# Mutating an antibody Fv against a DsrE/DsrF/DrsH-like family protein

The surface that the antibody covered on its target, a DsrE/DsrF/DrsH-like family protein from Alicyclobacillaceae, consisted mainly of helices and neighboring loops, with charged, polar and hydrophobic side chains lying close together. All structures and binding changes described here were computed, and none was measured experimentally.

Target sequence: MESEVLTLKLKKVVYFVARSENVPHVLQEALFRSPTQNVTIFFDLDGARALDEHYARLISQEKKINLFQLLQQARDAGIEMFVCQMNVMESCQIHCLDGIASAGVVTFLEYSYEADAIFSY

Starting Fv: VH: EVQLQESGPSLVKPSQTLSLTCSVTGDSITRNRWSWIRKFPGNKLEYMGYIDAKGSTEYHPSLKSRISITRDTSKNQYYLQLNSVTTEDTATYYCASNRNIVWGAGTTVTVSS VL: DIVLTQSPATLSVTPGDSVSLSCRASQSILQALHWYQQKSHESPRLLIKYADELDSGIPSRFSGSGSGTDFTLSINSVETEDFGMYFCQQSVQNLLTFGGGTKLEIK

The two are predicted to dock like this:
């Protein structure tokens, strides 16, 4: 019998971000994992406020980082991003930036059931 | 240091398919978004499309019916095919890395009978 | 589709002059606006990223400003190596778009 072909299975990691002050750290860690892991981020509650233009600028200034650049880098790296709070989605900035989809609890549970690790922030 | 190099024919006849290769060193094409961009005579730039880390593509609507971007991960290369070319496709073609904001040197392709 | 309109199309100046180049977006692009210089027979070179951040190695005579729909690239005291084409580019959408360019030429 031929041996099975060795396959590399990518670890599935889910981030749930409920506090906007943690969004820059989560994006940086997700970017670090993205070459070798399947990373998904859910922004909910206060975490979704980091996707509003005004609040993203305040966070960027406070943390001395470029949050817009981090979001774009995550999108370009193939990190899946979801926002669960629709009132933040109505801002022009959230509508203007491609790569962040709306999701509900069913989507989160589906990703979580398949995840190898779940991190809450 | 990421480097990108375009290769392919410099002359293509109308109605033929233009095929270009981008060879990438210093990064893996499975990790980022990789683009094709062209510059027409007269200095107009057009973003043609990209292939992302998962191998998914998105194309400029005006090219969607005749463009294809593919990759070979074992060679760390990605490719442009543009079908049914006309003289209006004469341009300098660039490959580019979106993450590192790095462009290849460019290759000029003339479409002429 | 986001249209970027650059003005003027051509700007003729003497070295030492200070200039401003305009890029206007058809809808808000946040700060996801980047400026490139392209000299003859060269690939585009990134100057300014995210509206106002100088890329590494770019002289401080270059600066950028703006947010939303109106953006400006400024060159304080133009040097002879600065002549060439300048393009703005948005990255808020998956399919990137470029402005039509401004040619900076010697008077």
């Amino acid at each position: 019998m031929e041996s099975e072909v060795l396959t590399l299975k990518l670890k599935k990691v889910v981030y749930f971000v409920a506090r906007s002050e943690n969004v820059p750290h989560v994006l940086q860690e997700a970017l670090f994992r993205s070459p070798t892991q399947n990373v998904t981020i859910f922004f909910d509650l206060d975490g979704a406020r980091a996707l509003d233009e005004h609040y993203a600028r305040l966070i960027s200034q406070e943390k001395k980082i470029n949050l817009f650049q981090l979001l774009q880098q995550a999108r370009d790296a193939g990190i899946e991003m979801f926002v669960c709070q629709m009132n933040v989605m109505e801002s022009c900035q959230i509508h203007c930036l491609d790569g962040i989809a709306s999701a509900g609890v069913v989507t989160f549970l589906e990703y979580s059931y398949e995840a190898d690790a779940i991190f809450s922030y | 240091e990421v480097q990108l190099q375009e290769s392919g024919p410099s002359l293509v006849k109308p109605s033929q398919t233009l095929s270009l290769t981008c060879s990438v060193t210093g990064d893996s094409i499975t990790r980022n978004r990789w683009s094709w961009i062209r510059k027409f005579p007269g200095n107009k730039l057009e973003y043609m499309g990209y292939i992302d880390a998962k191998g998914s593509t998105e194309y400029h609507p005006s090219l969607k019916s005749r463009i294809s971007i593919t990759r070979d991960t074992s060679k760390n290369q990605y490719y442009l095919q543009l079908n049914s070319v006309t003289t209006e496709d004469t341009a300098t073609y660039y490959c580019a890395s979106n993450r590192n904001i790095v462009w290849g040197a460019g290759t000029t392709v003339t479409v002429s009978s | 589709d986001i249209v970027l309109t650059q003005s003027p199309a051509t700007l003729s100046v003497t070295p030492g002059d200070s200039v401003s180049l305009s890029c206007r977006a058809s809808q808000s692009i946040l700060q996801a606006l980047h400026w490139y210089q392209q000299k003859s027979h060269e690939s585009p070179r990134l100057l300014i990223k995210y509206a106002d951040e100088l890329d590494s190695g770019i002289p401080s005579r270059f600066s950028g400003s703006g947010s939303g729909t109106d953006f400006t690239l400024s060159i304080n005291s133009v040097e002879t190596e600065d002549f060439g084409m300048y393009f703005c580019q948005q990255s808020v959408q998956n399919l990137l778009t470029f402005g039509g360019g401004t040619k900076l030429e010697i008077k």

Antibody residues are labeled heavy or light, and numbering is sequential along each chain. A script chose the mutations, and each candidate was built from and compared with the current lead, the best design up to that point.

## Light Y50F + light S91D

Light Y50, in CDR-L2, rested against target N66, Q69 and Q72. Light S91, in CDR-L3, hydrogen-bonded to target Q72 and, through its backbone, to target R75.

With phenylalanine and aspartate in their places, predicted affinity decreased sharply, and the starting design stayed. The antibody could not be placed reliably on the target. Removing a hydroxyl or introducing a charge might have been responsible, but the two effects could not be separated.

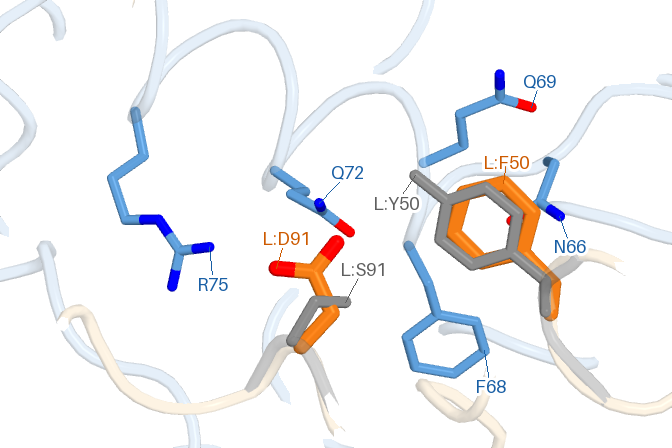
Light Y50F + light S91D laid onto the earlier design's pose, with old side chains gray, new ones orange, and target N66, F68, Q69, Q72 and R75 blue. The close-ups each come from a single predicted structure, whose polar contacts are dashed; some don't hold up in repeat predictions, and the text doesn't count them.

## Light N94T

Threonine replaced light N94, a CDR-L3 residue that lay against target D98 and hydrogen-bonded to it through its own backbone.

This candidate came out far behind in the prediction and was dropped. Its binding geometry was uncertain. Threonine branches close to the main chain, so it may have disturbed the loop shape needed to meet target D98.

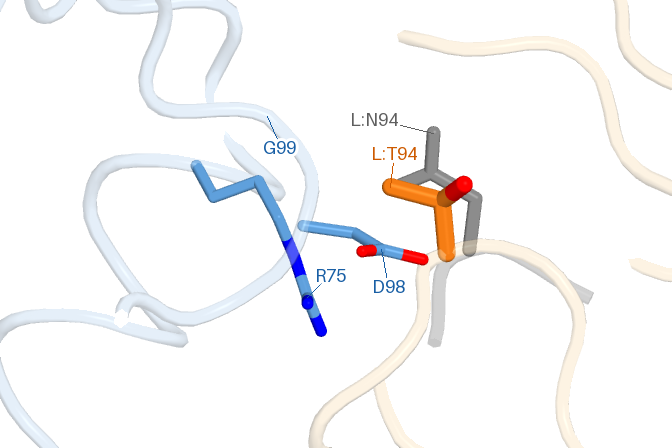
Light N94T beside target R75, D98 and G99.

## Light V92I

Light V92, also in CDR-L3, touched target C96 and L97, while its backbone hydrogen-bonded to target R75 and the main chain of target D98.

Predicted affinity increased with isoleucine, making this the current lead. Those contacts all persisted, and heavy R99 in CDR-H3 now reached target D76 and A77. The extra carbon probably filled the hydrophobic space better without upsetting the backbone bonds.

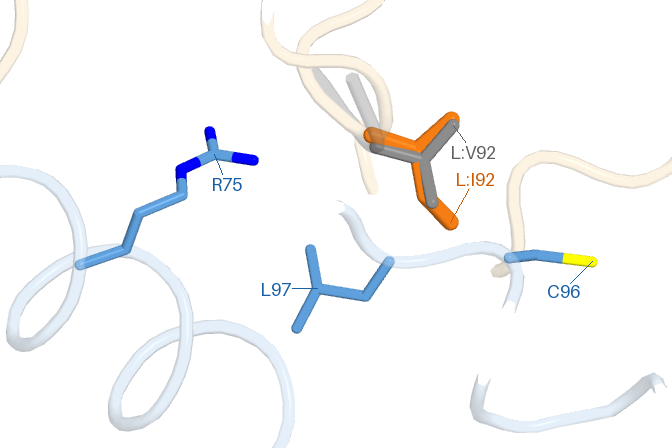
Light V92I with target R75, C96 and L97.

## Light Y50F + light N94R

In the current lead, light Y50 contacted target Q69 and Q72, and light N94 still held target D98.

The pair of mutations brought a large decrease in predicted affinity and was discarded. No dependable placement emerged, so nothing supported a salt bridge from the arginine to target D98. Both positions had been mutated in earlier setbacks, and either could have caused this one.

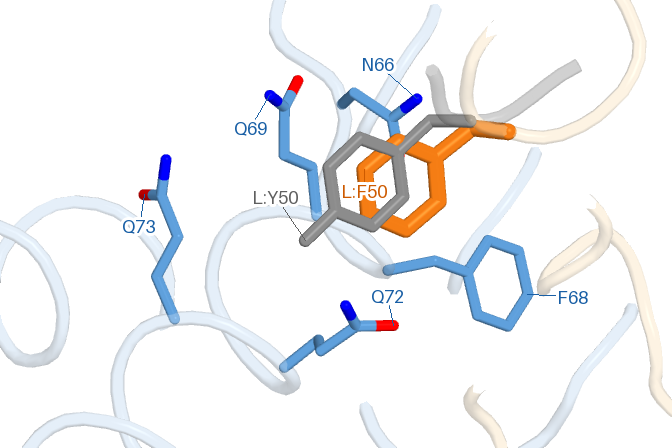
Light Y50F near target N66, F68, Q69, Q72 and Q73.

## Light L30W

Light L30, in CDR-L1, sat against target E53 and F68 and was exchanged for the much larger tryptophan.

The candidate came out ahead in the prediction and became the current lead. Tryptophan kept both contacts and extended to target L51, L71 and C96, while light S28 gained a hydrogen bond to target E53. The broad ring apparently covered hydrophobic surface beyond the reach of leucine.

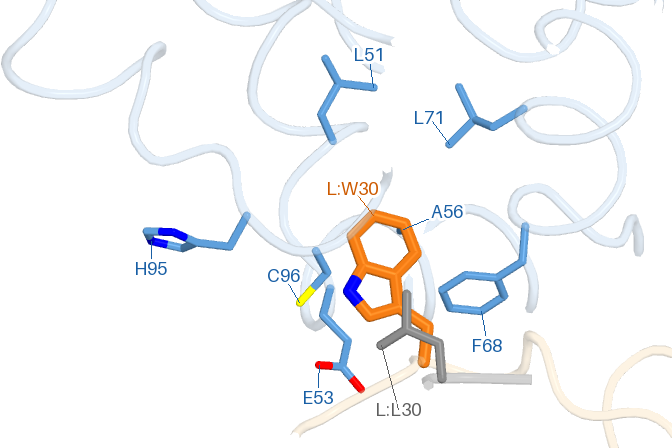
Light L30W among target L51, E53, F68, L71 and C96.

## Light Y50M + light S91P

Light Y50 now leaned on target Q69, and light S91 retained its bonds to target Q72 and R75.

Methionine and proline together left the design far behind in the prediction, and neither was kept. Methionine only grazed target N66 and F68. Proline preserved the backbone bond to target R75 but had no hydroxyl for target Q72. Heavy R99 also lost its hydrogen bonds to target Q73, and light W30 lost touch with target L51. A looser hold on the helix's glutamines was a plausible cause, although neither mutation could be singled out.

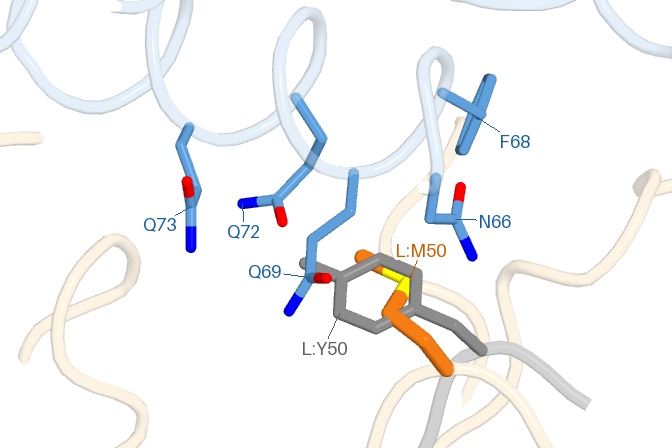
Light Y50M with target N66, F68, Q69, Q72 and Q73.

## Light E53D

Light E53, in CDR-L2, made only glancing contact with target N66 and Q69. Aspartate shortened it while preserving its charge.

Predicted affinity was essentially unchanged, and the current lead kept glutamate. The aspartate just brushed target Q69, suggesting that side-chain length mattered little at this edge.

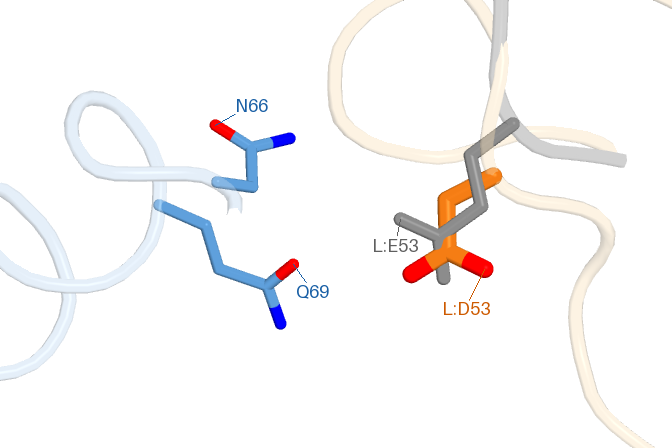
Light E53D beside target N66 and Q69.

## Heavy A53P + light A32G

Heavy A53, in CDR-H2, scarcely reached target A77 and G78. Light A32, in CDR-L1, had similarly faint contact with target Q72.

Together the mutations increased predicted affinity, and both were carried forward. Proline settled against target A77 and G78, while glycine skimmed target F68 and Q72. Light Y50 and light I92 gained contact with target F68, as did light W30 with target A56. Proline may have added packing while glycine made room for its neighbors, but their separate contributions were unknown.

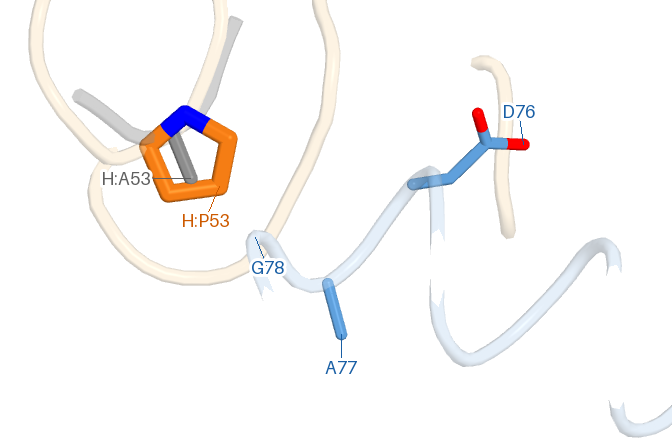
Heavy A53P next to target D76, A77 and G78.

## Light I92F

Light I92 lay against target F68, C96 and L97, with backbone hydrogen bonds to target R75 and D98.

Phenylalanine put the candidate ahead in the prediction, and it took over as the current lead. It retained these interactions and added target H95, while light Y50 gained a hydrogen bond to target Q72. The progression from valine through isoleucine to phenylalanine suggested a site with room for more hydrophobic bulk.

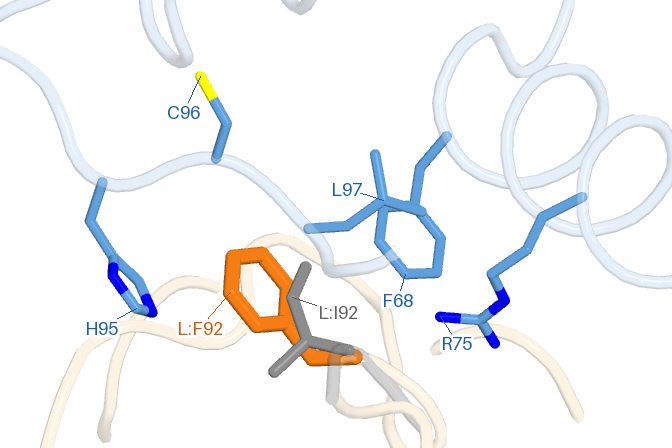
Light I92F among target F68, R75, H95, C96 and L97.

## Heavy R99Y + light W30F

Heavy R99 hydrogen-bonded to target Q73 and also contacted target D76 and A77. Light W30 covered target L51, D52, E53, A56 and F68 and hydrogen-bonded to the backbone of target H95.

Predicted affinity fell steeply, so the current lead stood. The antibody shifted on the target: tyrosine met target R75 and D76, phenylalanine retained only target E53 and F68, and heavy R33 lost its hold on target D76. Phenylalanine is smaller than tryptophan and lacks its ring NH, which could explain part of the loss, but the change at heavy R99 might have mattered as much.

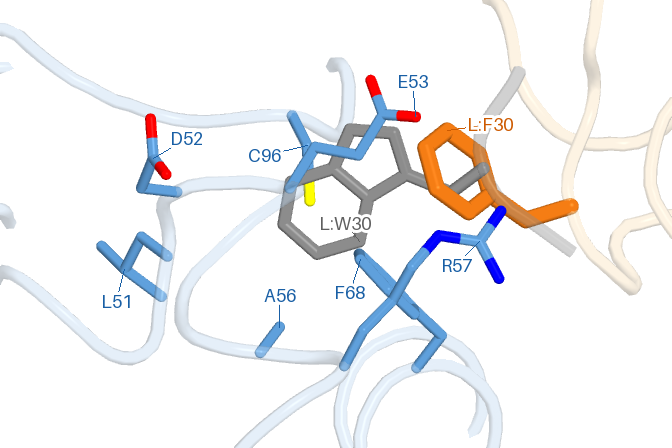
Light W30F with target L51, D52, E53, A56 and F68.

## Heavy R33P

Heavy R33, in CDR-H1, formed a salt bridge and a backbone-to-backbone hydrogen bond with target D76. It also lay against target R75, another positive residue.

The proline candidate finished far behind in the prediction and was set aside. Proline still touched target D76, but both polar interactions vanished, as did the bonds from heavy R99 to target Q73. Lacking both a charge and a backbone NH, proline probably sacrificed more than relief from repulsion could repay.

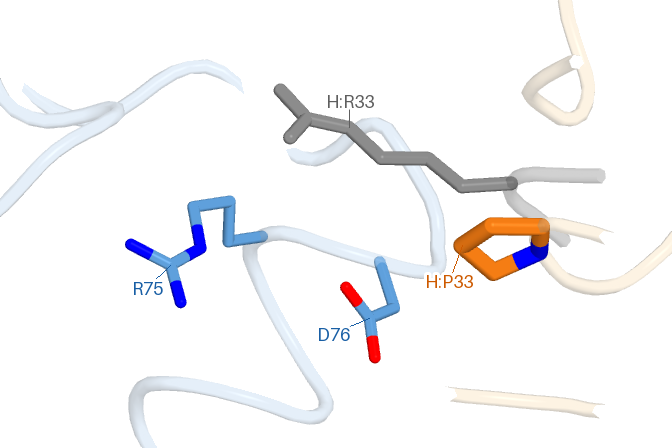
Heavy R33P beside target R75 and D76.

## Light Y50Q

Light Y50 by now spanned target F68, Q69 and Q72 and hydrogen-bonded to target Q72 and Q73.

Glutamine decreased predicted affinity and was not adopted. It contacted only target F68, and light F92 lost its contacts with target H95 and C96 and its backbone bond to target D98. A polar side chain alone seemed insufficient, perhaps because the rigid ring also helped seat the neighboring loop.

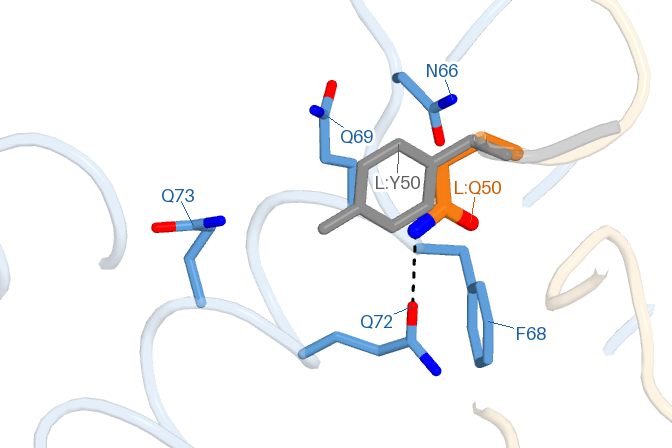
Light Y50Q near target N66, F68, Q69, Q72 and Q73.

## Heavy K54I

Heavy K54, in CDR-H2, had formed a salt bridge with target E80 in the starting design but now only brushed target N38, G78 and E80.

With isoleucine the design came out behind in the prediction, so lysine stayed. The new side chain made no consistent target contact. Even a loosely placed lysine may have supplied useful attraction to target E80.

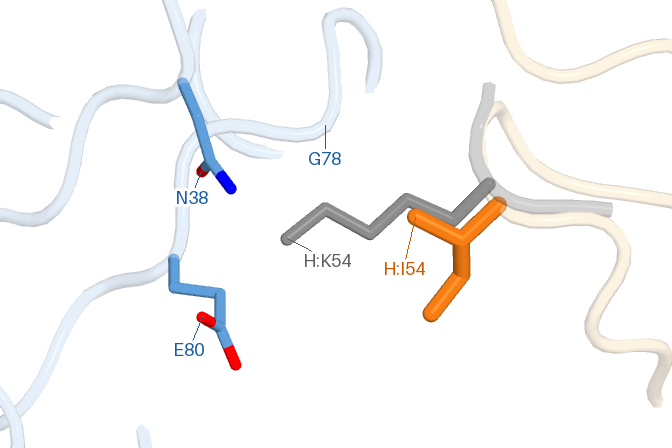
Heavy K54I with target N38, G78 and E80.

## Light I29F

Light I29, in CDR-L1, had marginal contact with target F68 before phenylalanine replaced it.

Predicted affinity decreased, and the mutation was left out. The ring hardly reached target E53, and light S28 lost its hydrogen bond to that residue. The extra bulk may have reshaped the loop without adding useful packing.

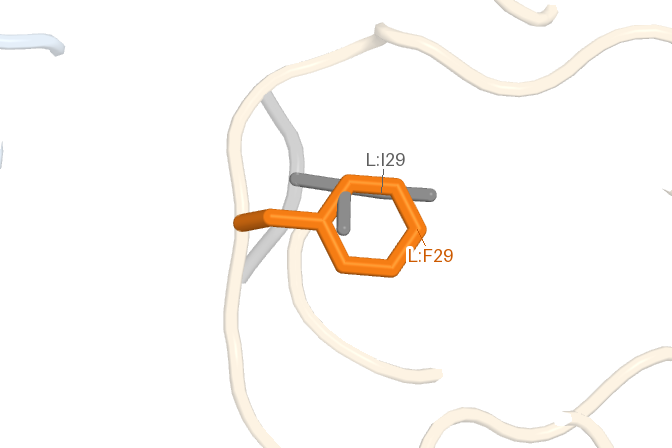
Light I29F, with no target residue close enough to be drawn.

## The best design and what the predictions favored

The best design combined heavy A53P with light L30W + light A32G + light V92F. It came out far ahead of the start in the prediction, with a confidently modelled interface.

Final Fv: VH: EVQLQESGPSLVKPSQTLSLTCSVTGDSITRNRWSWIRKFPGNKLEYMGYIDPKGSTEYHPSLKSRISITRDTSKNQYYLQLNSVTTEDTATYYCASNRNIVWGAGTTVTVSS VL: DIVLTQSPATLSVTPGDSVSLSCRASQSIWQGLHWYQQKSHESPRLLIKYADELDSGIPSRFSGSGSGTDFTLSINSVETEDFGMYFCQQSFQNLLTFGGGTKLEIK

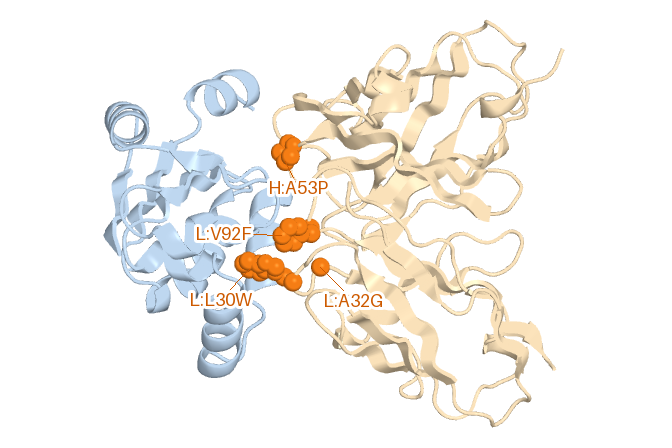
The whole final complex, with the target pale blue, the binder pale orange and side chains that differ from the start as orange spheres.

The predictions favored large aromatic side chains around target F68: tryptophan at light 30 and phenylalanine at light 92. Proline at heavy 53 and glycine at light 32 were favored as a pair. The preferred design also kept polar partners for the rest of the site, with light Y50 and light S91 at target Q72, heavy R99 at target Q73, heavy R33 at target D76, and light N94 at target D98. The evidence for light S91 and heavy R99 came only from paired mutations.

The predictions argued against replacing light Y50 or light N94, putting proline at heavy 33, trading the charge of heavy K54 for a hydrophobic group, or placing phenylalanine at light 29. Overall, they favored added bulk where it met hydrophobic target surface and left the surrounding hydrogen bonds intact.